Engineer: The target is a nucleoside 2-deoxyribosyltransferase domain-containing protein from a Clostridium species, and the site is a mostly helical surface bordered by loops.

The target sequence is MKIKYYGDKIEKSTRAISLCGPTPRNNKVTSWRKEALNILQNINYDGIVYVPELKDETPVFKTKDEQVSWERDCYMNSNVLLFWVPRKFPSMLGLTTNVEFGYWLKSKKCIYGRPDGAYRTHYLDWLYNLEYNKNPINSLEELLKQAVKMSKGEQL

The starting minibinder is MSESEYERLTEEEFIDLIKRALRAARGEPDTDPFFFVGEILLFYFYQHGDPAGFRDLTAIFRNYDEDADDPAFFKALIEAMRRVEERRRRR

Folding the sequences together gives this model.
């Protein structure tokens, strides 16, 4: 598995997963992406995983344009966009996640989940069902297993 | 607003709705109007794409860290929606 954080080189690959979703706004809330990486390791994912976070909190972009360009390049070069939305008001809002989900959903490369009781996910659920004819997955582990299958071109 | 009502809105109606929602949410950091903005934007980008608007709004979200307590964040979003409206009029 190749793990790519903010500022890392984006590679052309036939198998790449971007981990999309809300990021905690303070260091008291552990990022769900750490658990996601552990799960991917345990299931022997051997592709690229893009983690749109700083690896060690050291800033790597000089401008916000560089960050946005990096994020767009990751999503363009990923064959799976995994959306995990463990939204909690007010500690984990994720408005950018709504914008990204709307924008990328018609690409047909999204896979979506959220824990039961996640804050204000009804319209995400509805739109995902409308475009993909699927329900959201309610377990991060199951979502990642399905994303790995999807990255290989398997039907879900 | 129901899911089917979002499907029927024109791009112009979406832009007007987003601008009104942003003005209503200004200065109210933990309110449902703030999340109505998020839901409107979800449907707007699903319906219309709008690559220039997507770039503008994601840059603003990154610049302000989605800070619902910061009035400058909402002002920047409203201005971005005015630029979206201007670009649409020139088409």
């Amino acid at each position: 598995m190749k793990i790519k954080y903010y500022g890392d080189k984006i590679e052309k690959s036939t198998r790449a997963i971007s981990l999309c979703g809300p990021t905690p706004r303070n260091n008291k809330v552990t990022s769900w992406r750490k658990e996601a990486l552990n799960i991917l390791q345990n299931i022997n994912y051997d592709g690229i995983v893009y983690v749109p976070e700083l690896k060690d909190e050291t800033p790597v972009f000089k401008t916000k344009d560089e960050q946005v360009s990096w994020e767009r390049d990751c999503y363009m070069n990923s064959n799976v966009l995994l959306f995990w939305v463990p939204r909690k008001f007010p500690s984990m809002l994720g408005l950018t996640t709504n914008v990204e989900f709307g924008y990328w959903l018609k690409s047909k490369k999204c896979i979506y989940g959220r824990p039961d009781g996640a804050y204000r996910t009804h319209y995400l659920d509805w739109l995902y069902n409308l475009e993909y004819n699927k329900n959201p997955i309610n377990s991060l582990e199951e979502l990642l297993k399905q994303a790995v299958k999807m990255s290989k071109g398997e039907q879900l | 607003m129901s899911e089917s009502e979002y499907e029927r809105l024109t791009e112009e109606e979406f832009i007007d709705l987003i601008k009104r929602a942003l003005r209503a949410a200004r200065g109210e950091p933990d309110t449902d109007p703030f999340f109505f903005v998020g839901e409107i934007l979800l449907f707007y980008f699903y319906q219309h794409g709008d690559p220039a608007g997507f770039r503008d709004l994601t840059a603003i979200f990154r610049n302000y860290d989605e800070d619902a307590d910061d009035p400058a964040f909402f002002k920047a979003l409203i201005e971005a929606m005015r630029r979206v409206e201007e670009r649409r009029r020139r088409r």

Analyst: Every structure and binding outcome here is computed, not measured. The replaced residues belong to the binder, and the partners they touch belong to the target.

Engineer: Take L42M's variant, L42→M + Y46→G + R55→Y. L42 nestles among N98, F101, Y123, L124 and L127, Y46 hydrogen-bonds to G102, K106 and E131, and R55 grazes target D65.

Analyst: Computed binding drops sharply, and no reliable pose emerges. Stripping away Y46's ring is the likeliest cause, especially as glycine also weakens helices.

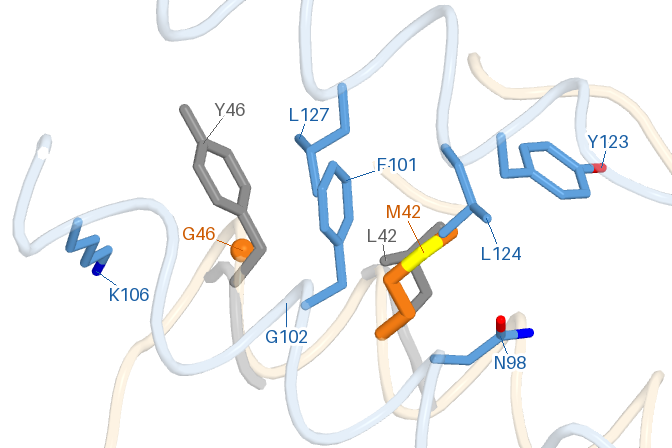
L42→M and Y46→G near target F101, G102 and K106, with old side chains gray, new ones orange and target residues blue. Here and below, any dashes link polar atoms that lie close in one sampled model; the text goes by what most predictions agree on, which may be fewer bonds.

Engineer: And F43→Y + Q47→M + D50→N? F43 lies against Y123, W126 and L127, while Q47 skims K106 and D50 skims Y103.

Analyst: The calculation strongly disfavors it and cannot place the binder with confidence. A hydroxyl may suit F43's hydrophobic patch poorly.

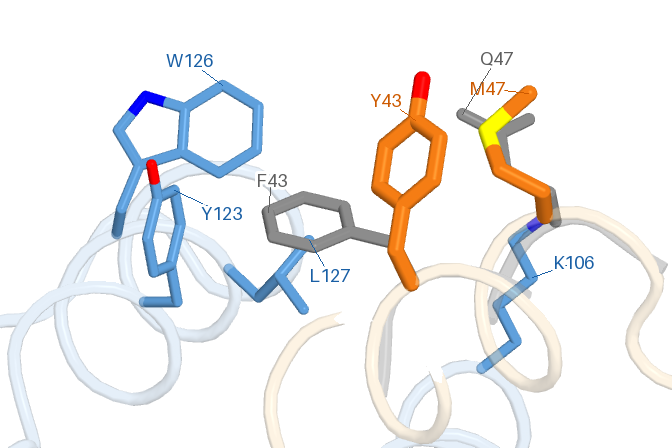
F43→Y and Q47→M near target K106, Y123, W126 and L127.

Engineer: What about E3→S + E7→Q + Q47→M? Both glutamates touch W126, E3 also meets H122 and Y123, and Q47 brushes K106.

Analyst: Computed binding goes far down. S3 and Q7 find no lasting partners, M47 still brushes K106, and binder M1 and Y6 leave Y123, suggesting that the first helix comes loose.

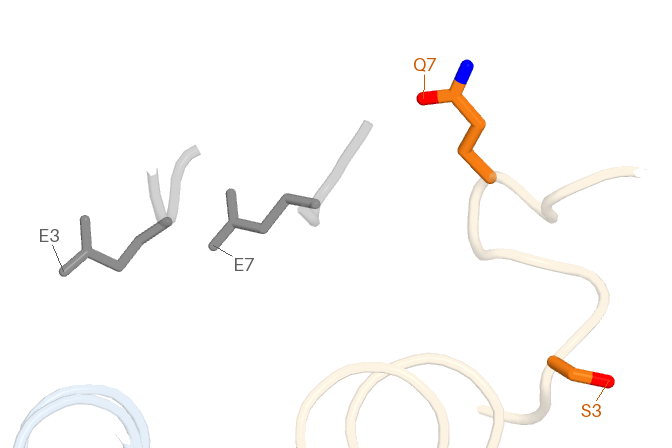
E3→S and E7→Q, with the old binder laid onto the new pose.

Engineer: Consider D32→E + G38→S + R55→H. D32 pairs with R120, G38's backbone bonds to N98, and R55 hardly reaches target D65.

Analyst: The calculation favors it, and it becomes the incumbent. E32 keeps the salt bridge, S38 bonds to N98 and touches L95, and H55 bonds to target D65 beside V68. The closer fit at 38 and 55 may both help.

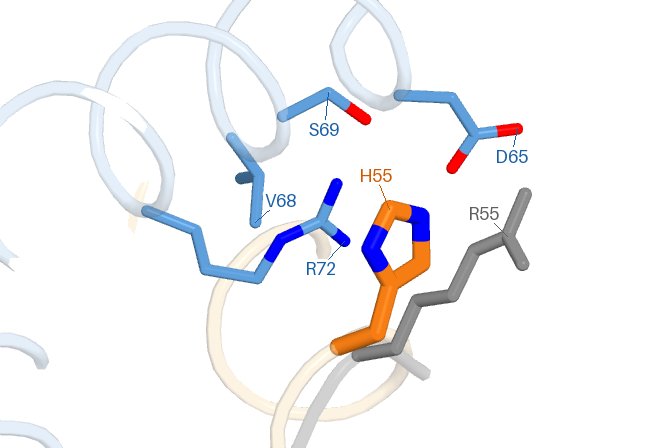
R55→H near target D65, V68, S69 and R72.

Engineer: From there, L41→I + P51→R + R62→G? L41 rests on V99, P51 grazes Y103, and R62 forms salt bridges with E71 and E100.

Analyst: It is heavily disfavored by the calculation. Both bridges vanish, I41 scarcely reaches V99, and R51 sits near the like-charged R72. Poorer charge matching probably contributes.

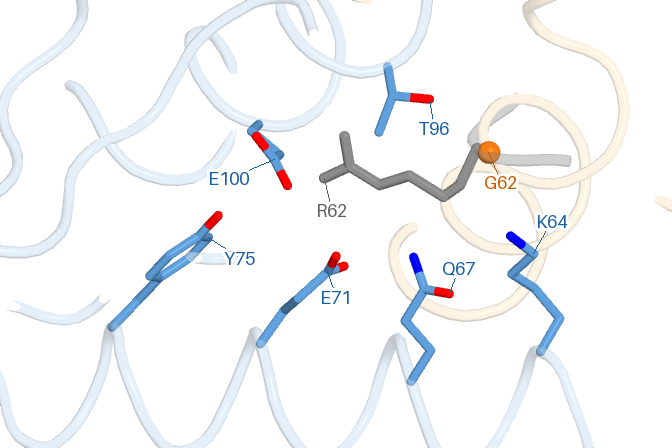
R62→G near target E71, T96 and E100.

Engineer: How does E39→P + Y64→I + E66→D fare? E39 pairs with R120, Y64 meets R25 and L95, and E66 engages K64 and Q67.

Analyst: Computed binding falls steeply. P39 touches Y123 but loses R120, I64 has no stable partner, and D66 only skims L95. Two salt bridges are gone, and proline may distort the third helix.

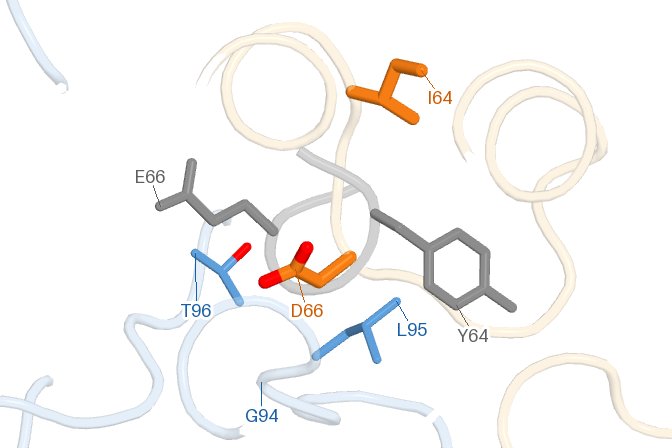
E66→D and Y64→I near target G94, L95 and T96, with the old binder laid onto the new pose.

Engineer: And E3→P + F35→I + L42→A? E3 meets H122, Y123 and W126, F35 spans the loops around L93 and R120, and L42 sits beside F101.

Analyst: Computed binding is about level, so the incumbent stays. P3 keeps Y123 and W126, I35 gives up F89 and L93, and A42 makes only glancing contacts. Bulk at 35 and 42 seems less necessary than it looks.

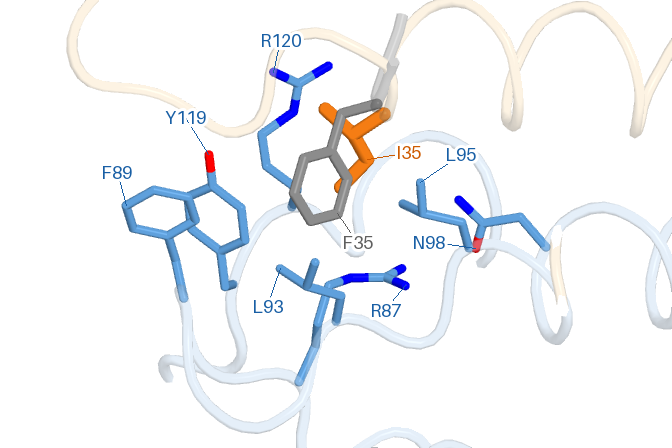
F35→I near target R87, L95, Y119 and R120.

Engineer: What of F45→I + Y46→F + F61→I? F45 covers V99 and Y103, Y46 bonds to E131, and F61 lies across L95, T96 and V99.

Analyst: The calculation disfavors it by a wide margin. I45 keeps its partners, but F46 loses the E131 hydrogen bond and I61 retains only T96. Either loss could matter.

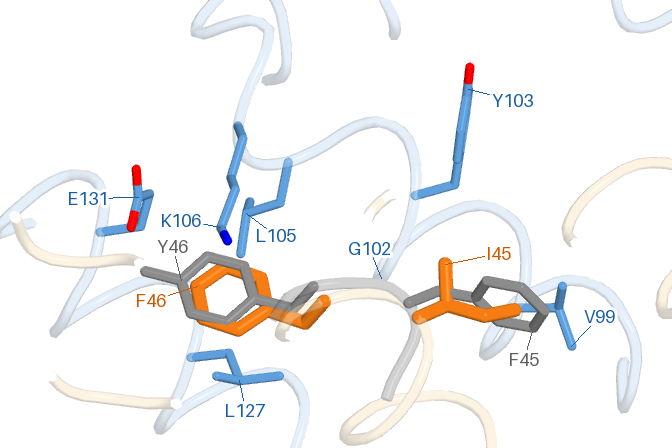
Y46→F and F45→I near target V99, Y103, K106 and E131.

Engineer: Suppose L42→I + F43→E + F54→Y. L42 and F43 share Y123 and L127, and F54 touches V99, E100 and Y103.

Analyst: Computed binding goes down a long way. I42 reaches fewer partners, Y54 adds a bond to W104, and E43 bonds to Y123 but abandons W126 and L127. A charge on that hydrophobic patch is the main suspect.

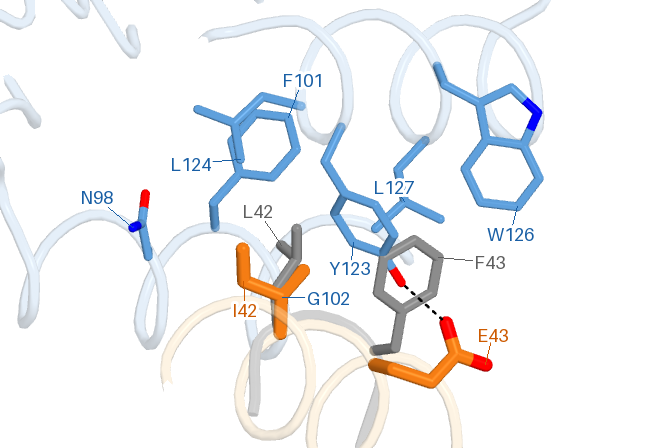
L42→I and F43→E near target N98, Y123, W126 and L127.

Engineer: Then Y6→I + D65→E? Y6 leans on Y123, and binder D65 touches R25, G94, L95 and T96.

Analyst: Computed binding goes up, making this the incumbent. I6 keeps Y123, E65 holds only T96, and binder E66 gains R25. Several backbone hydrogen bonds disappear, so the contacts do not explain the gain.

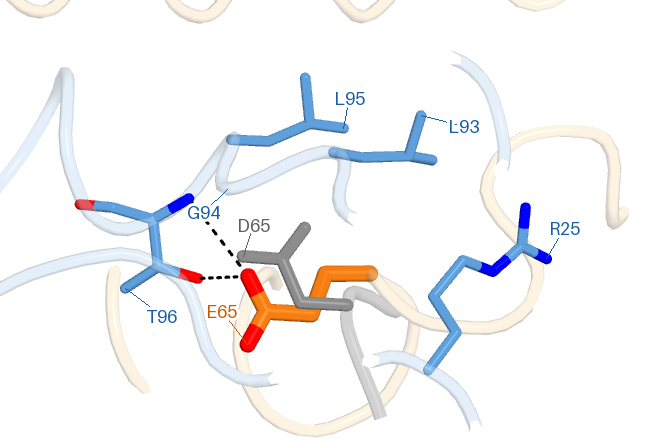
Binder D65→E near target R25, G94, L95 and T96.

Engineer: How about E7→F + E32→L + L42→V? E7 touches W126 and L130, E32 pairs with R120, and L42 lies between F101 and Y123.

Analyst: This variant is disfavored by the calculation. F7 keeps its partners, V42 loses F101 and Y123, and L32 cannot form the salt bridge. Since alanine was tolerated at 42, the lost charge seems the likelier cause.

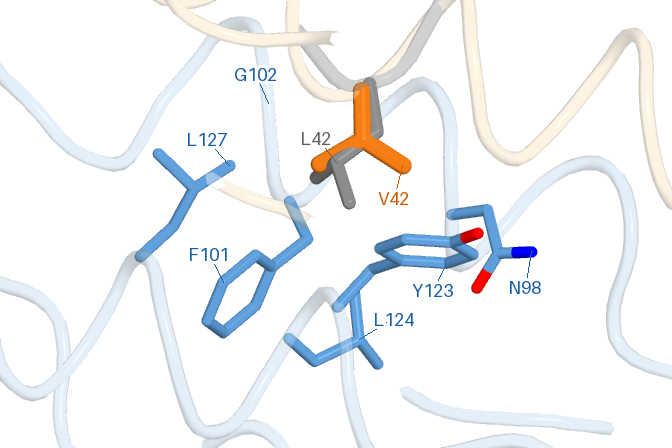
L42→V near target N98, F101, L124 and L127.

Engineer: And E7→Y + T31→L + F34→A? E7 rests against W126 and L130, while T31 just reaches F89 and F34 just reaches L95.

Analyst: The calculation favors it, so it takes over as incumbent. Y7 lies on W126 and L130, L31 settles against F89 and L93, and A34 stays marginal. Better coverage of both hydrophobic patches plausibly helps.

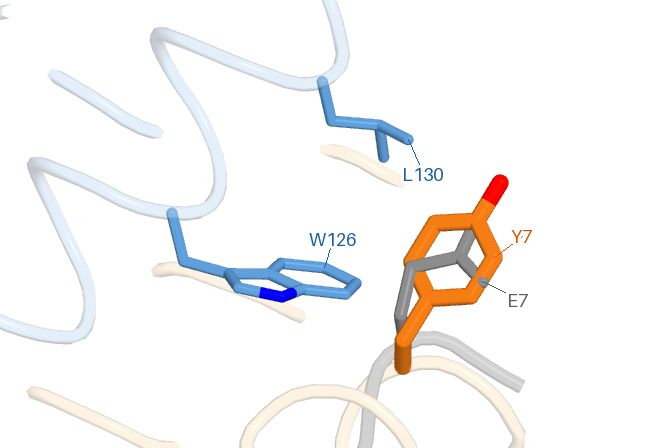
E7→Y near target W126 and L130.

Engineer: What happens with E3→D + F35→D + N63→H? E3 touches Y123 and W126, F35 spreads over the loops around R120, and N63 meets K64.

Analyst: Computed binding hardly moves, and the incumbent stands. D3 bonds to H122 and W126, H63 grazes K64, and D35 bonds to Y119 and pairs with R120. The polar contacts may offset the missing ring.

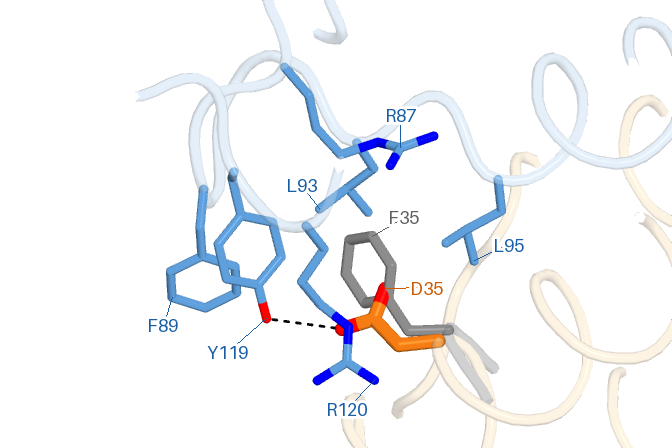
F35→D near target L95, Y119 and R120.

Engineer: Take L42→I + F45→M + E65→G. L42 reaches F101, Y123 and L127, F45 covers V99 and Y103, and E65 bonds to T96.

Analyst: The calculation sees a tie, so nothing is carried forward. I42 keeps only N98 and L124, M45 adds G102, and G65 loses the T96 bond. These positions appear to have some latitude.

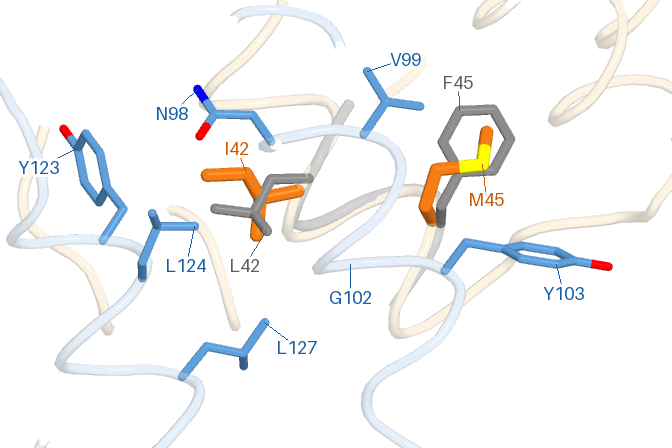
L42→I and F45→M near target N98, V99, Y103 and L124.

Engineer: What about E39→P + D50→G? E39 pairs with R120 beside Y123, and D50 brushes Y103.

Analyst: Computed binding plunges, with no trustworthy pose. Both variants containing P39 fare badly, which points to a disrupted helix or the lost salt bridge.

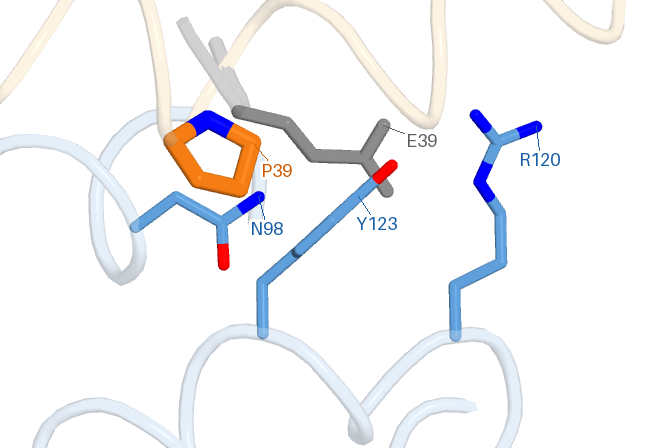
E39→P near target N98, R120 and Y123, with the variant laid onto the earlier design's pose.

Engineer: And E3→P + Q47→K? E3 lies against Y123 and W126, and Q47 skims K106.

Analyst: Computed binding is essentially unchanged, and the incumbent remains. P3 keeps both partners and adds H122, while K47 stays peripheral. Proline is probably easier to accommodate at the start of a helix.

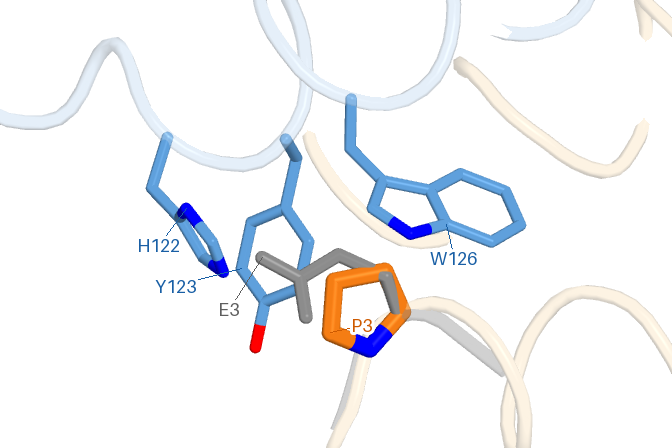
E3→P near target H122, Y123 and W126.

Engineer: Consider F35→L + F43→L + F61→L. The rings cover the loops around L93, the W126 patch and the surface around T96, respectively.

Analyst: Computed binding goes down. L35 loses F89 and L93, while L43 and L61 keep their partners. Position 35 has tolerated other replacements, so ring size at 43 or 61 may matter more.

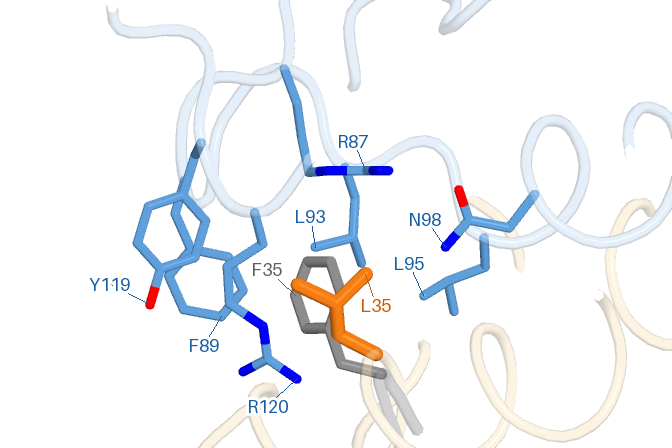
F35→L near target R87, L95, Y119 and R120.

Engineer: How does Y46→L + F61→W do? Y46 bonds to G102, K106 and E131, and F61 touches L95, T96 and V99.

Analyst: The calculation disfavors it. L46 loses the K106 and E131 hydrogen bonds, and W61 no longer touches V99, suggesting a poorer fit at either position or both.

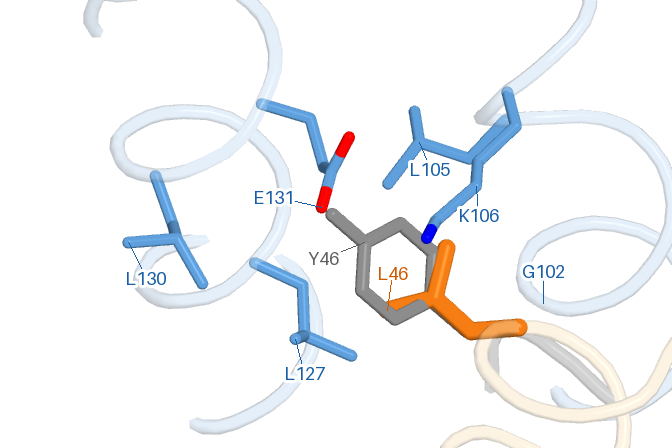
Y46→L near target G102, K106, L127 and E131.

Engineer: Which design comes out ahead?

Analyst: The incumbent, carrying Y6→I + E7→Y + T31→L + D32→E + F34→A + G38→S + R55→H + D65→E. Its computed binding is far above the start's, with a confidently predicted interface.

Its sequence is MSESEIYRLTEEEFIDLIKRALRAARGEPDLEPAFFVSEILLFYFYQHGDPAGFHDLTAIFRNYEEDADDPAFFKALIEAMRRVEERRRRR

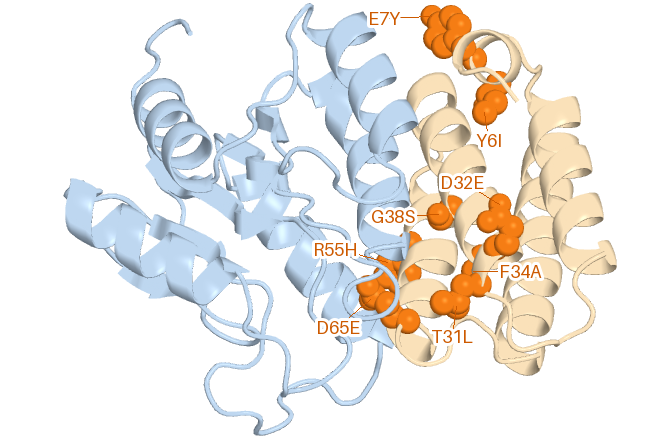
The final complex, with the target pale blue, the binder pale orange and side chains that differ from the start as orange spheres.

Engineer: So what does this target want from a binder?

Analyst: The predictions favor a hydrophobic center bordered by matched charges, although replacements came in groups and individual roles are inferred. The center keeps binder F43 against Y123, W126 and L127, Y46 reaching E131, and F61 over L95, T96 and V99. Binder Y7 and L31 extend that coverage, while S38 and H55 supply hydrogen bonds. Acidic side chains at 32 and 39 suit target R120, and arginine at 62 suits E71 and E100.

Binder positions 3, 35, 42, 45 and 65 allow some variety. The predictions argue against proline at 39, polar groups at 43, a positive charge at 51, and giving up Y46, F61 or the salt bridges at 32, 39 and 62.